# Mutations in a minibinder against a phage integrase SAM-like domain

The starting design is a helical minibinder of 85 residues that has no reliably modelled position on its target. That target is a phage integrase SAM-like domain-containing protein from Bacilli, and the sequence used may represent a single domain of it.

Target sequence: MSKRPRLFAGYFLEWIETYKVGAIRDISVSKYYIAHKHLTEICPDLTIDKLDRKAYQSILNEYALTHERQTTMDFHHQIGSCVRDMYHEGLIKRDPTYKAMK

Starting design: SKEEAREIKDMREFVDALPYVMKHGSARMLKRVEAILKRFIRRLRRSDDPDEDLIRMMERQIENLRKAIRRKEEREKKEKDDDDQ

This is the structural model for those sequences.
Amino acid sequence: MSKRPRLFAGYFLEWIETYKVGAIRDISVSKYYIAHKHLTEICPDLTIDKLDRKAYQSILNEYALTHERQTTMDFHHQIGSCVRDMYHEGLIKRDPTYKAMK
Amino acid sequence: SKEEAREIKDMREFVDALPYVMKHGSARMLKRVEAILKRFIRRLRRSDDPDEDLIRMMERQIENLRKAIRRKEEREKKEKDDDDQ
């Protein structure tokens, strides 16, 4: 078995391809691809095992430096949906999105 | 309509992100992106006053997507051939 930890941004793209493509409208899928672009720019090297509440909040804080509040909330909805699924699947032990965007 | 205006704004934002998407997406992902653009162009052309500048920009991006797809498929084929040795 490989010991190399999986990158969060790579997992997010796989998650989009697995669960969103074919399930939602094309224009909505394009917004998830844009979110993936921003995620890769913010945290290209963040691994899933290091994705905790502090890391998640840091992602949102960095995004918010250049985006309006509602746009940041949309970003949070998009990547947060993936992170909550990761928590429910057991890929991460704690839900990093808890009380985010308060 | 307001909904159509919102969708056009969203598509312009997506088009602006396409160079990044082409750099990081798989050939399979980029083929889906191409189909998304082609379907949206058909919608724009059916509208009463089509945004010709947006259509032209999207058509240029489709050409860029096709080139990126070819490069990614060639790299994937070469990597597979190397693994077979």

All structures and binding effects described here are predicted by computation, not measured. Each variant is made from the running best, initially the starting design, and compared with it. Target residues are always labelled as such, and all others belong to the binder.

## 1. E13->W/R32->Y

Large aromatics replace two charged residues, E13 in helix 1 and R32 in helix 2, neither of which has an assignable partner on the target. The variant underperforms in silico. Its placement remains uncertain, so the added aromatic surface is not enough to define an interface.

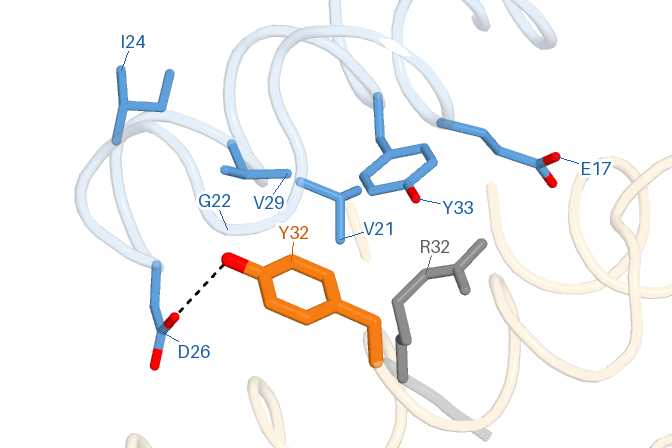
R32->Y is shown with target residues including E17, V21 and Y33, with the old side chain in gray, the new one in orange and the target's residues in blue. Here and below, any dashes link polar atoms that lie close in one sampled model; the text goes by what most predictions agree on, which may be fewer bonds.

## 2. E13->T/M29->L

E13 becomes a small, neutral threonine, and the flexible M29 in helix 2 becomes a branched leucine. What the original residues touch is unknown. Computed binding goes down, and no dependable arrangement of the two chains emerges to explain why.

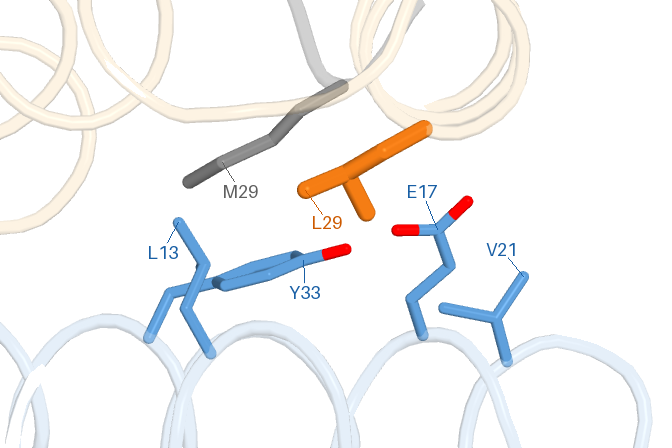
M29->L is shown with target L13, E17, V21 and Y33.

## 3. F14->I/Y20->H

Two aromatics of helix 1, both without established contacts, change together: F14 to an aliphatic isoleucine and Y20 to a smaller, more polar histidine. Predicted affinity falls. The binder still lacks a settled position, and the effects of the two mutations cannot be separated.

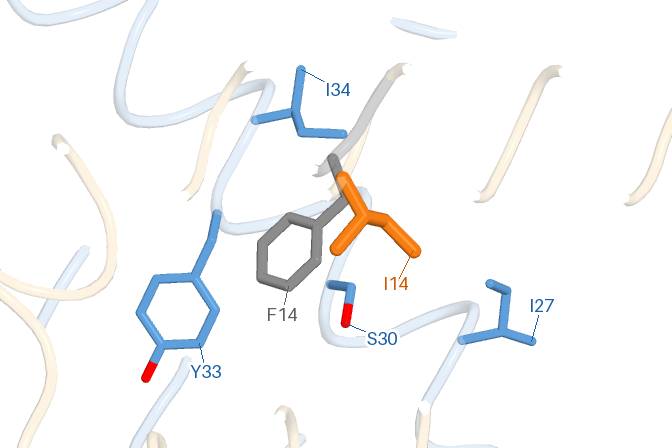
F14->I is shown with target I27, S30, Y33 and I34.

## 4. R32->W/I36->V

In helix 2, whose contacts are undefined, R32 trades its charge for an indole ring, while I36, one turn along, loses a carbon. The pair is predicted to diminish binding. The modelled complex is too uncertain to supply a cause.

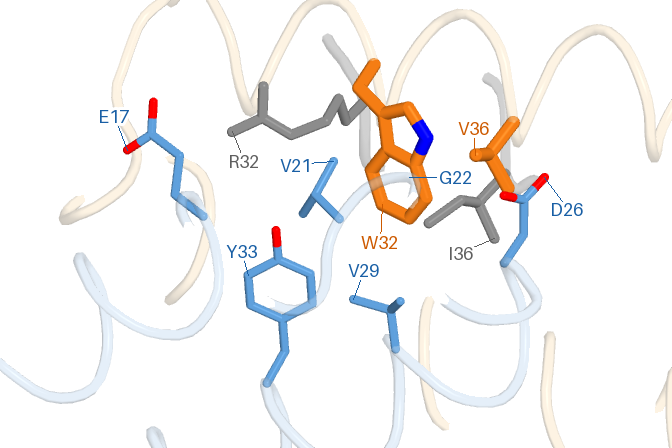
R32->W/I36->V is shown with target residues including E17, V21, D26, V29 and Y33.

## 5. F14->Y/V33->I

These conservative mutations add a hydroxyl to F14 and a carbon to V33 in helix 2, neither residue having a known partner. The variant underperforms the starting design in silico. It is not reliably docked, so the loss cannot be traced to either enlargement.

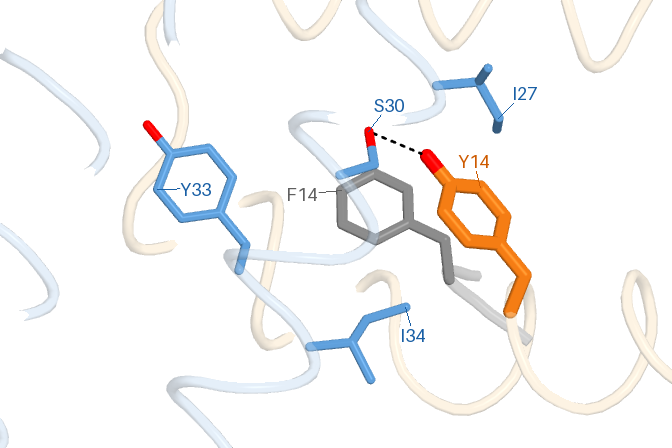
F14->Y is shown with target I27, S30, Y33 and I34.

## 6. D10->N/R39->K

D10 in helix 1 becomes its neutral amide, and R39 in helix 2 keeps its positive charge but gives up the guanidinium group. Neither has defined contacts beforehand. The combination is predicted to be damaging, for reasons the unresolved interface does not reveal.

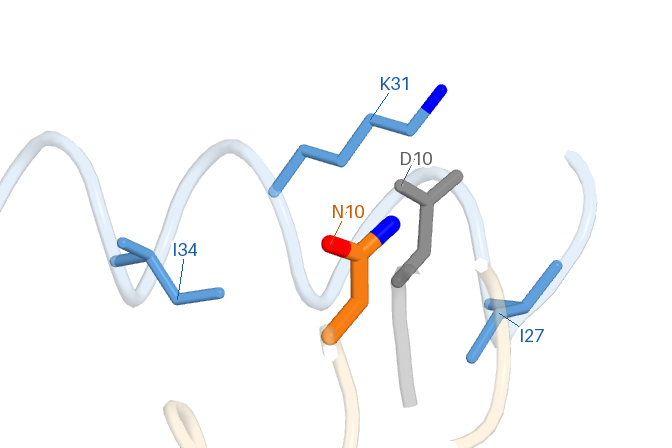
D10->N is shown with target I27, K31 and I34.

## 7. E13->K/M29->L

Leucine again replaces M29, now alongside a charge reversal at E13, with the partners of both still unknown. Predicted affinity falls, and the binder's orientation stays in doubt. Variant 2 shares the leucine, but it also changes E13, so neither variant isolates the cause.

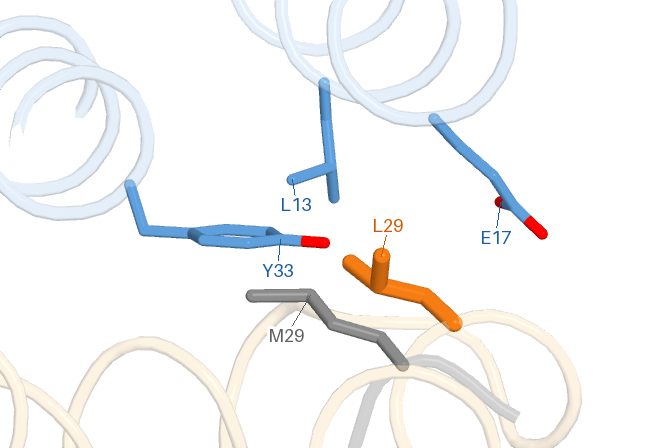
M29->L is shown with target L13, E17 and Y33.

## 8. F14->S/M29->R

Two hydrophobic residues with no assigned contacts become polar: F14 shrinks to serine and M29 becomes a charged arginine. Computed binding goes down. Removing nonpolar surface may leave less to bury against the target, although there is no trustworthy structure of the complex to support this.

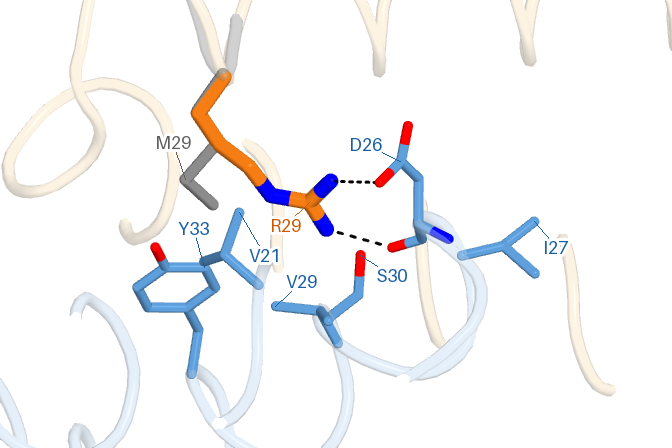
M29->R is shown with target residues including D26, V29, S30 and Y33, with the old binder superimposed on the new pose.

## 9. A5->R/F14->L/R32->K/N64->R

Arginines replace A5 in helix 1 and N64 in helix 3, while F14 becomes leucine and R32 becomes lysine. None of the original residues can be placed against the target. This more positively charged variant is predicted to diminish binding. Its docking is also ambiguous, and no single mutation can be blamed.

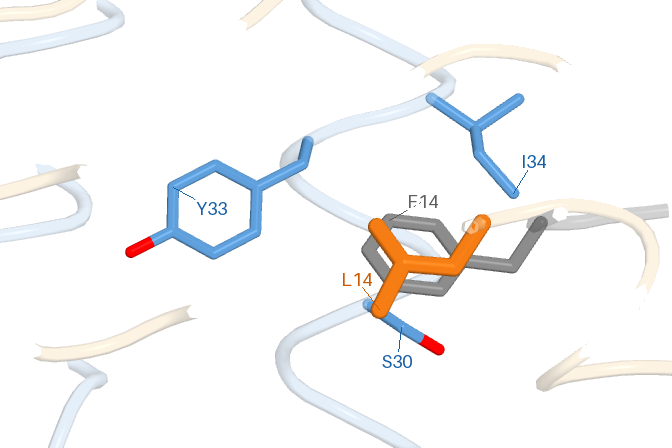
F14->L is shown with target S30, Y33 and I34.

## 10. F14->V/Y20->L

F14 and Y20, still without identifiable partners, both exchange their rings for smaller aliphatic side chains. The variant underperforms in silico, with no clear interface to account for the result. The starting design remains the running best.

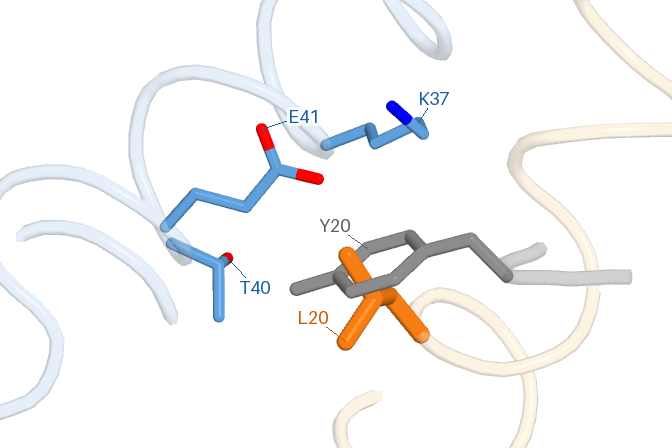
Y20->L is shown with target K37, T40 and E41.

## 11. E7->K/D10->T/F14->L/H24->Q

Four residues of helix 1 change, none with defined contacts. E7 reverses its charge, D10 becomes a neutral threonine, F14 becomes leucine and H24 becomes glutamine. Predicted affinity rises sharply, and this variant becomes the running best.

The binder now takes a well-defined position against a largely helical surface of the target. K7 rests against target I27, and L14 against target S30 and Y33. T10 only grazes target I27, S30, K31 and I34, while Q24 forms a hydrogen bond with target H36.

The four positions lie along one side of the helix and plausibly make that face a better fit together. Lysine offers a long aliphatic stem to the target's isoleucine, and leucine supplies compact hydrophobic bulk that suits a helix. F14->L also appears in variant 9, so any benefit it brings seems to depend on the accompanying mutations.

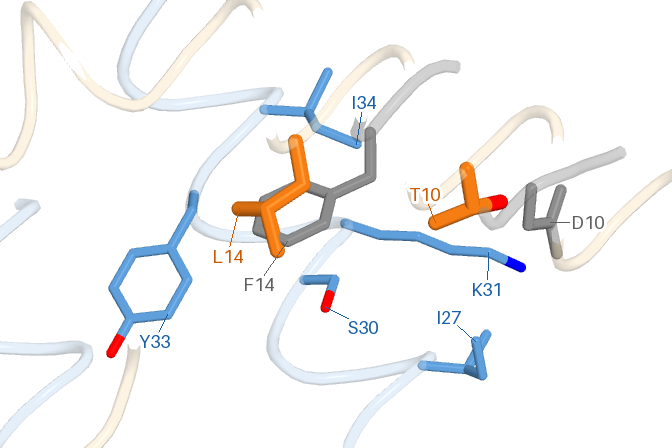
F14->L/D10->T is shown with target I27, S30, K31, Y33 and I34.

## 12. Y20->F/V21->I

In helix 1, Y20 lies against target K37, T40 and E41 and hydrogen-bonds to the last of these, while V21 contacts target Y33. The mutations remove the tyrosine hydroxyl and lengthen the valine. The variant outperforms the running best in silico and takes its place.

F20 now sits against target H36, K37 and T40, without the bond to target E41, and I21 makes only glancing contact with target Y33. L14 also shifts, leaving target Y33 and meeting target I34. The lost hydrogen bond is apparently dispensable, perhaps because water can satisfy the glutamate instead. The gain may come from the reseated ring or the new aliphatic contact of L14, but neither mutation is tested alone.

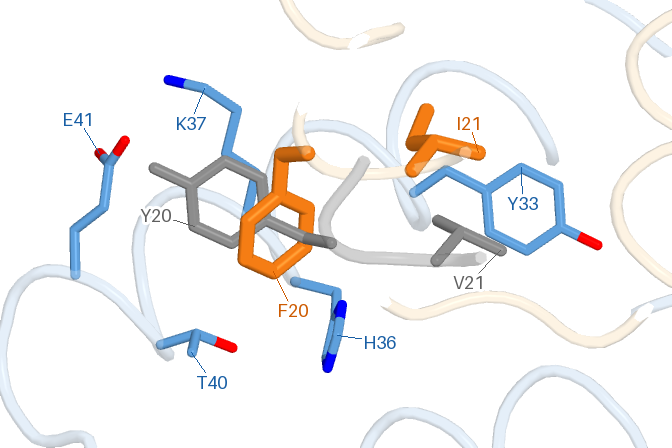
Y20->F/V21->I is shown with target Y33, H36, K37, T40 and E41.

## 13. M11->F/E13->N/F20->E/I21->V

Along helix 1, M11 brushes target I27 and S30, E13 leans on target I34, F20 covers target H36, K37 and T40, and I21 just reaches target Y33. The mutations add a ring at 11, neutralize 13, put an acid at 20 and restore valine at 21. Computed binding goes down steeply.

E20 only skims target H36 and T40 and makes no salt bridge with target K37. L14 moves from target I34 back to target Y33, while N13 stays on target I34. Other contacts grow: F11 meets target D26 and I27, T10 reaches target I27, V21 settles on target Y33, and Q24 hydrogen-bonds to target H36. A plausible reading is that these additions cannot replace the broad packing of a ring at position 20, though the other mutations may share the blame.

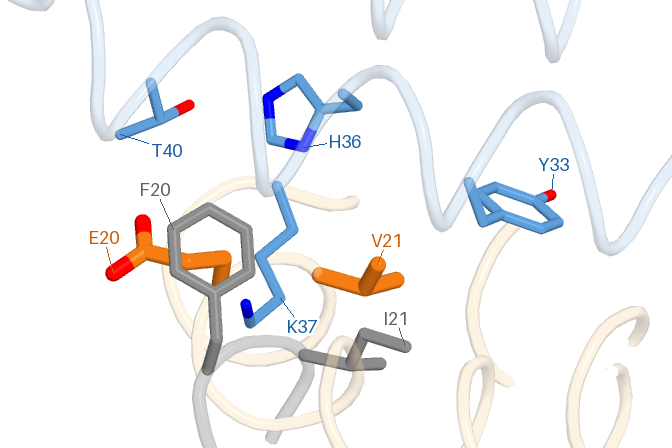
F20->E/I21->V is shown with target Y33, H36, K37 and T40.

## 14. R32->F/I36->N

In helix 2, R32 forms a salt bridge with target E17, lies against target V21 and hydrogen-bonds to target Y33. I36 contacts target D26 and V29. The mutations make the first position nonpolar and the second polar. Together they are predicted to be severely damaging.

F32 touches target V21, I24, V29 and Y33, but a phenyl ring can reproduce neither of arginine's polar bonds. N36 exchanges the isoleucine's packing for a hydrogen bond to target S30. Elsewhere, R39 loses its salt bridge with target D26 and K7 leaves target I27, although M11 now presses on that isoleucine and R28 hydrogen-bonds to the backbone of target E17. The loss of both salt bridges and the I36 packing probably outweighs these gains.

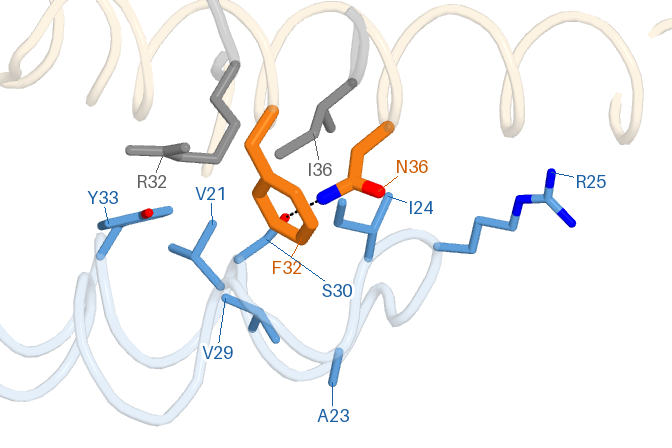
R32->F/I36->N is shown with target residues including V21, I24, V29, S30 and Y33.

## 15. K7->I/T10->V/E13->D/A17->T

On successive turns of helix 1, K7, T10, E13 and A17 contact target I27, K31, I34 and K37, respectively. The first two become hydrophobic, the acid shortens and the alanine grows to threonine. Predicted affinity is essentially unchanged, and the mutations are not carried forward.

Each new residue keeps its predecessor's partner, and V10 also reaches target I27. These positions appear to supply general packing that more than one side chain can provide, with no evident reward for extra hydrophobicity in this combination.

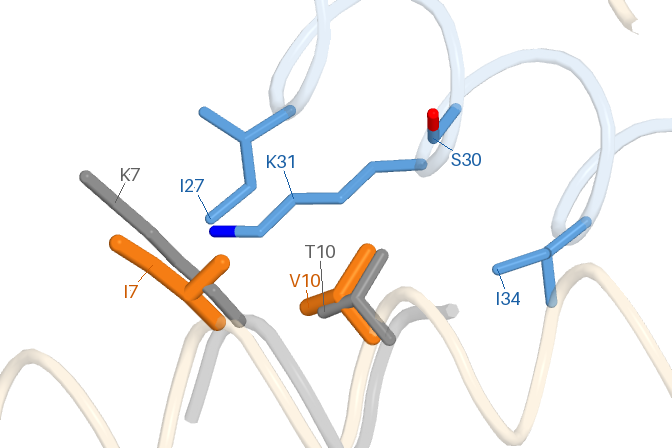
T10->V/K7->I is shown with target I27, S30, K31 and I34.

## 16. E13->Y/L14->I/M29->S/R32->V

E13 and L14 both contact target I34, with L14 also touching target S30. M29 rests on target L13 and Y33, and R32 engages target E17, V21 and Y33. The mutations put a ring at 13, move the branch point at 14 and shorten both helix 2 residues. The variant underperforms in silico by a wide margin.

Y13 stays on target I34, but I14 retains only target S30. S29 keeps target Y33 and hydrogen-bonds to target E17, yet no longer reaches target L13. V32 touches target V21 and Y33 without either of arginine's polar bonds. In addition, S26 gains a hydrogen bond to target E17 and T10 contacts target I27.

Neutral hydrogen bonds to target E17 may be a poor substitute for the salt bridge, and thinner packing at 14 and 29 may add to the cost. Variant 14 also points to a role for R32, although neither variant isolates it.

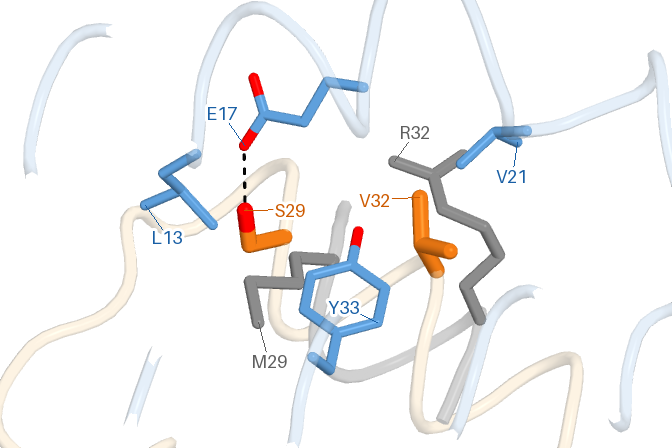
M29->S/R32->V is shown with target L13, E17, V21 and Y33.

## The best design and what the target favors

The best design overall is variant 12, which differs from the start by E7->K/D10->T/F14->L/Y20->F/V21->I/H24->Q. It far outperforms the starting design in silico and has a confidently modelled interface.

Final sequence: SKEEARKIKTMRELVDALPFIMKQGSARMLKRVEAILKRFIRRLRRSDDPDEDLIRMMERQIENLRKAIRRKEEREKKEKDDDDQ

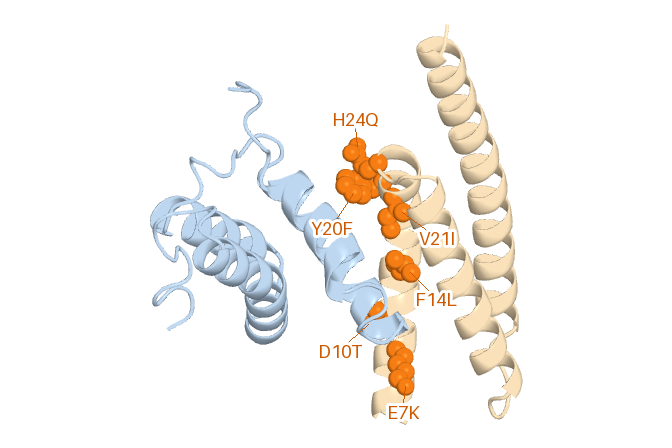
The whole final complex is shown with the target in pale blue, the binder in pale orange and the side chains that differ from the start as orange spheres.

The predictions favor a binder that lays two helices against the target. On helix 1, they favor a leucine at 14 against target S30 and I34, and an aromatic ring at 20 against target H36, K37 and T40, with phenylalanine preferred to tyrosine when paired with I21. Positions 7, 10, 13 and 17 extend the packing, and the one set of modest substitutions that preserves their partners in variant 15 is predicted to be tolerated.

On helix 2, the favored design combines hydrophobic packing with charge pairing. M29 and V33 meet target Y33, M29 also reaches target L13, and I36 lies against target D26 and V29. Long, basic side chains answer the target's acids: R32 pairs with target E17 while hydrogen-bonding to target Y33, and R39 pairs with target D26.

Because every variant combines mutations, these preferences are inferences. Within that limit, the predictions argue against replacing the ring at 20 with an acid, exchanging R32 for a nonpolar residue, or putting small polar side chains at 29 and 36, even when new contacts appear in return.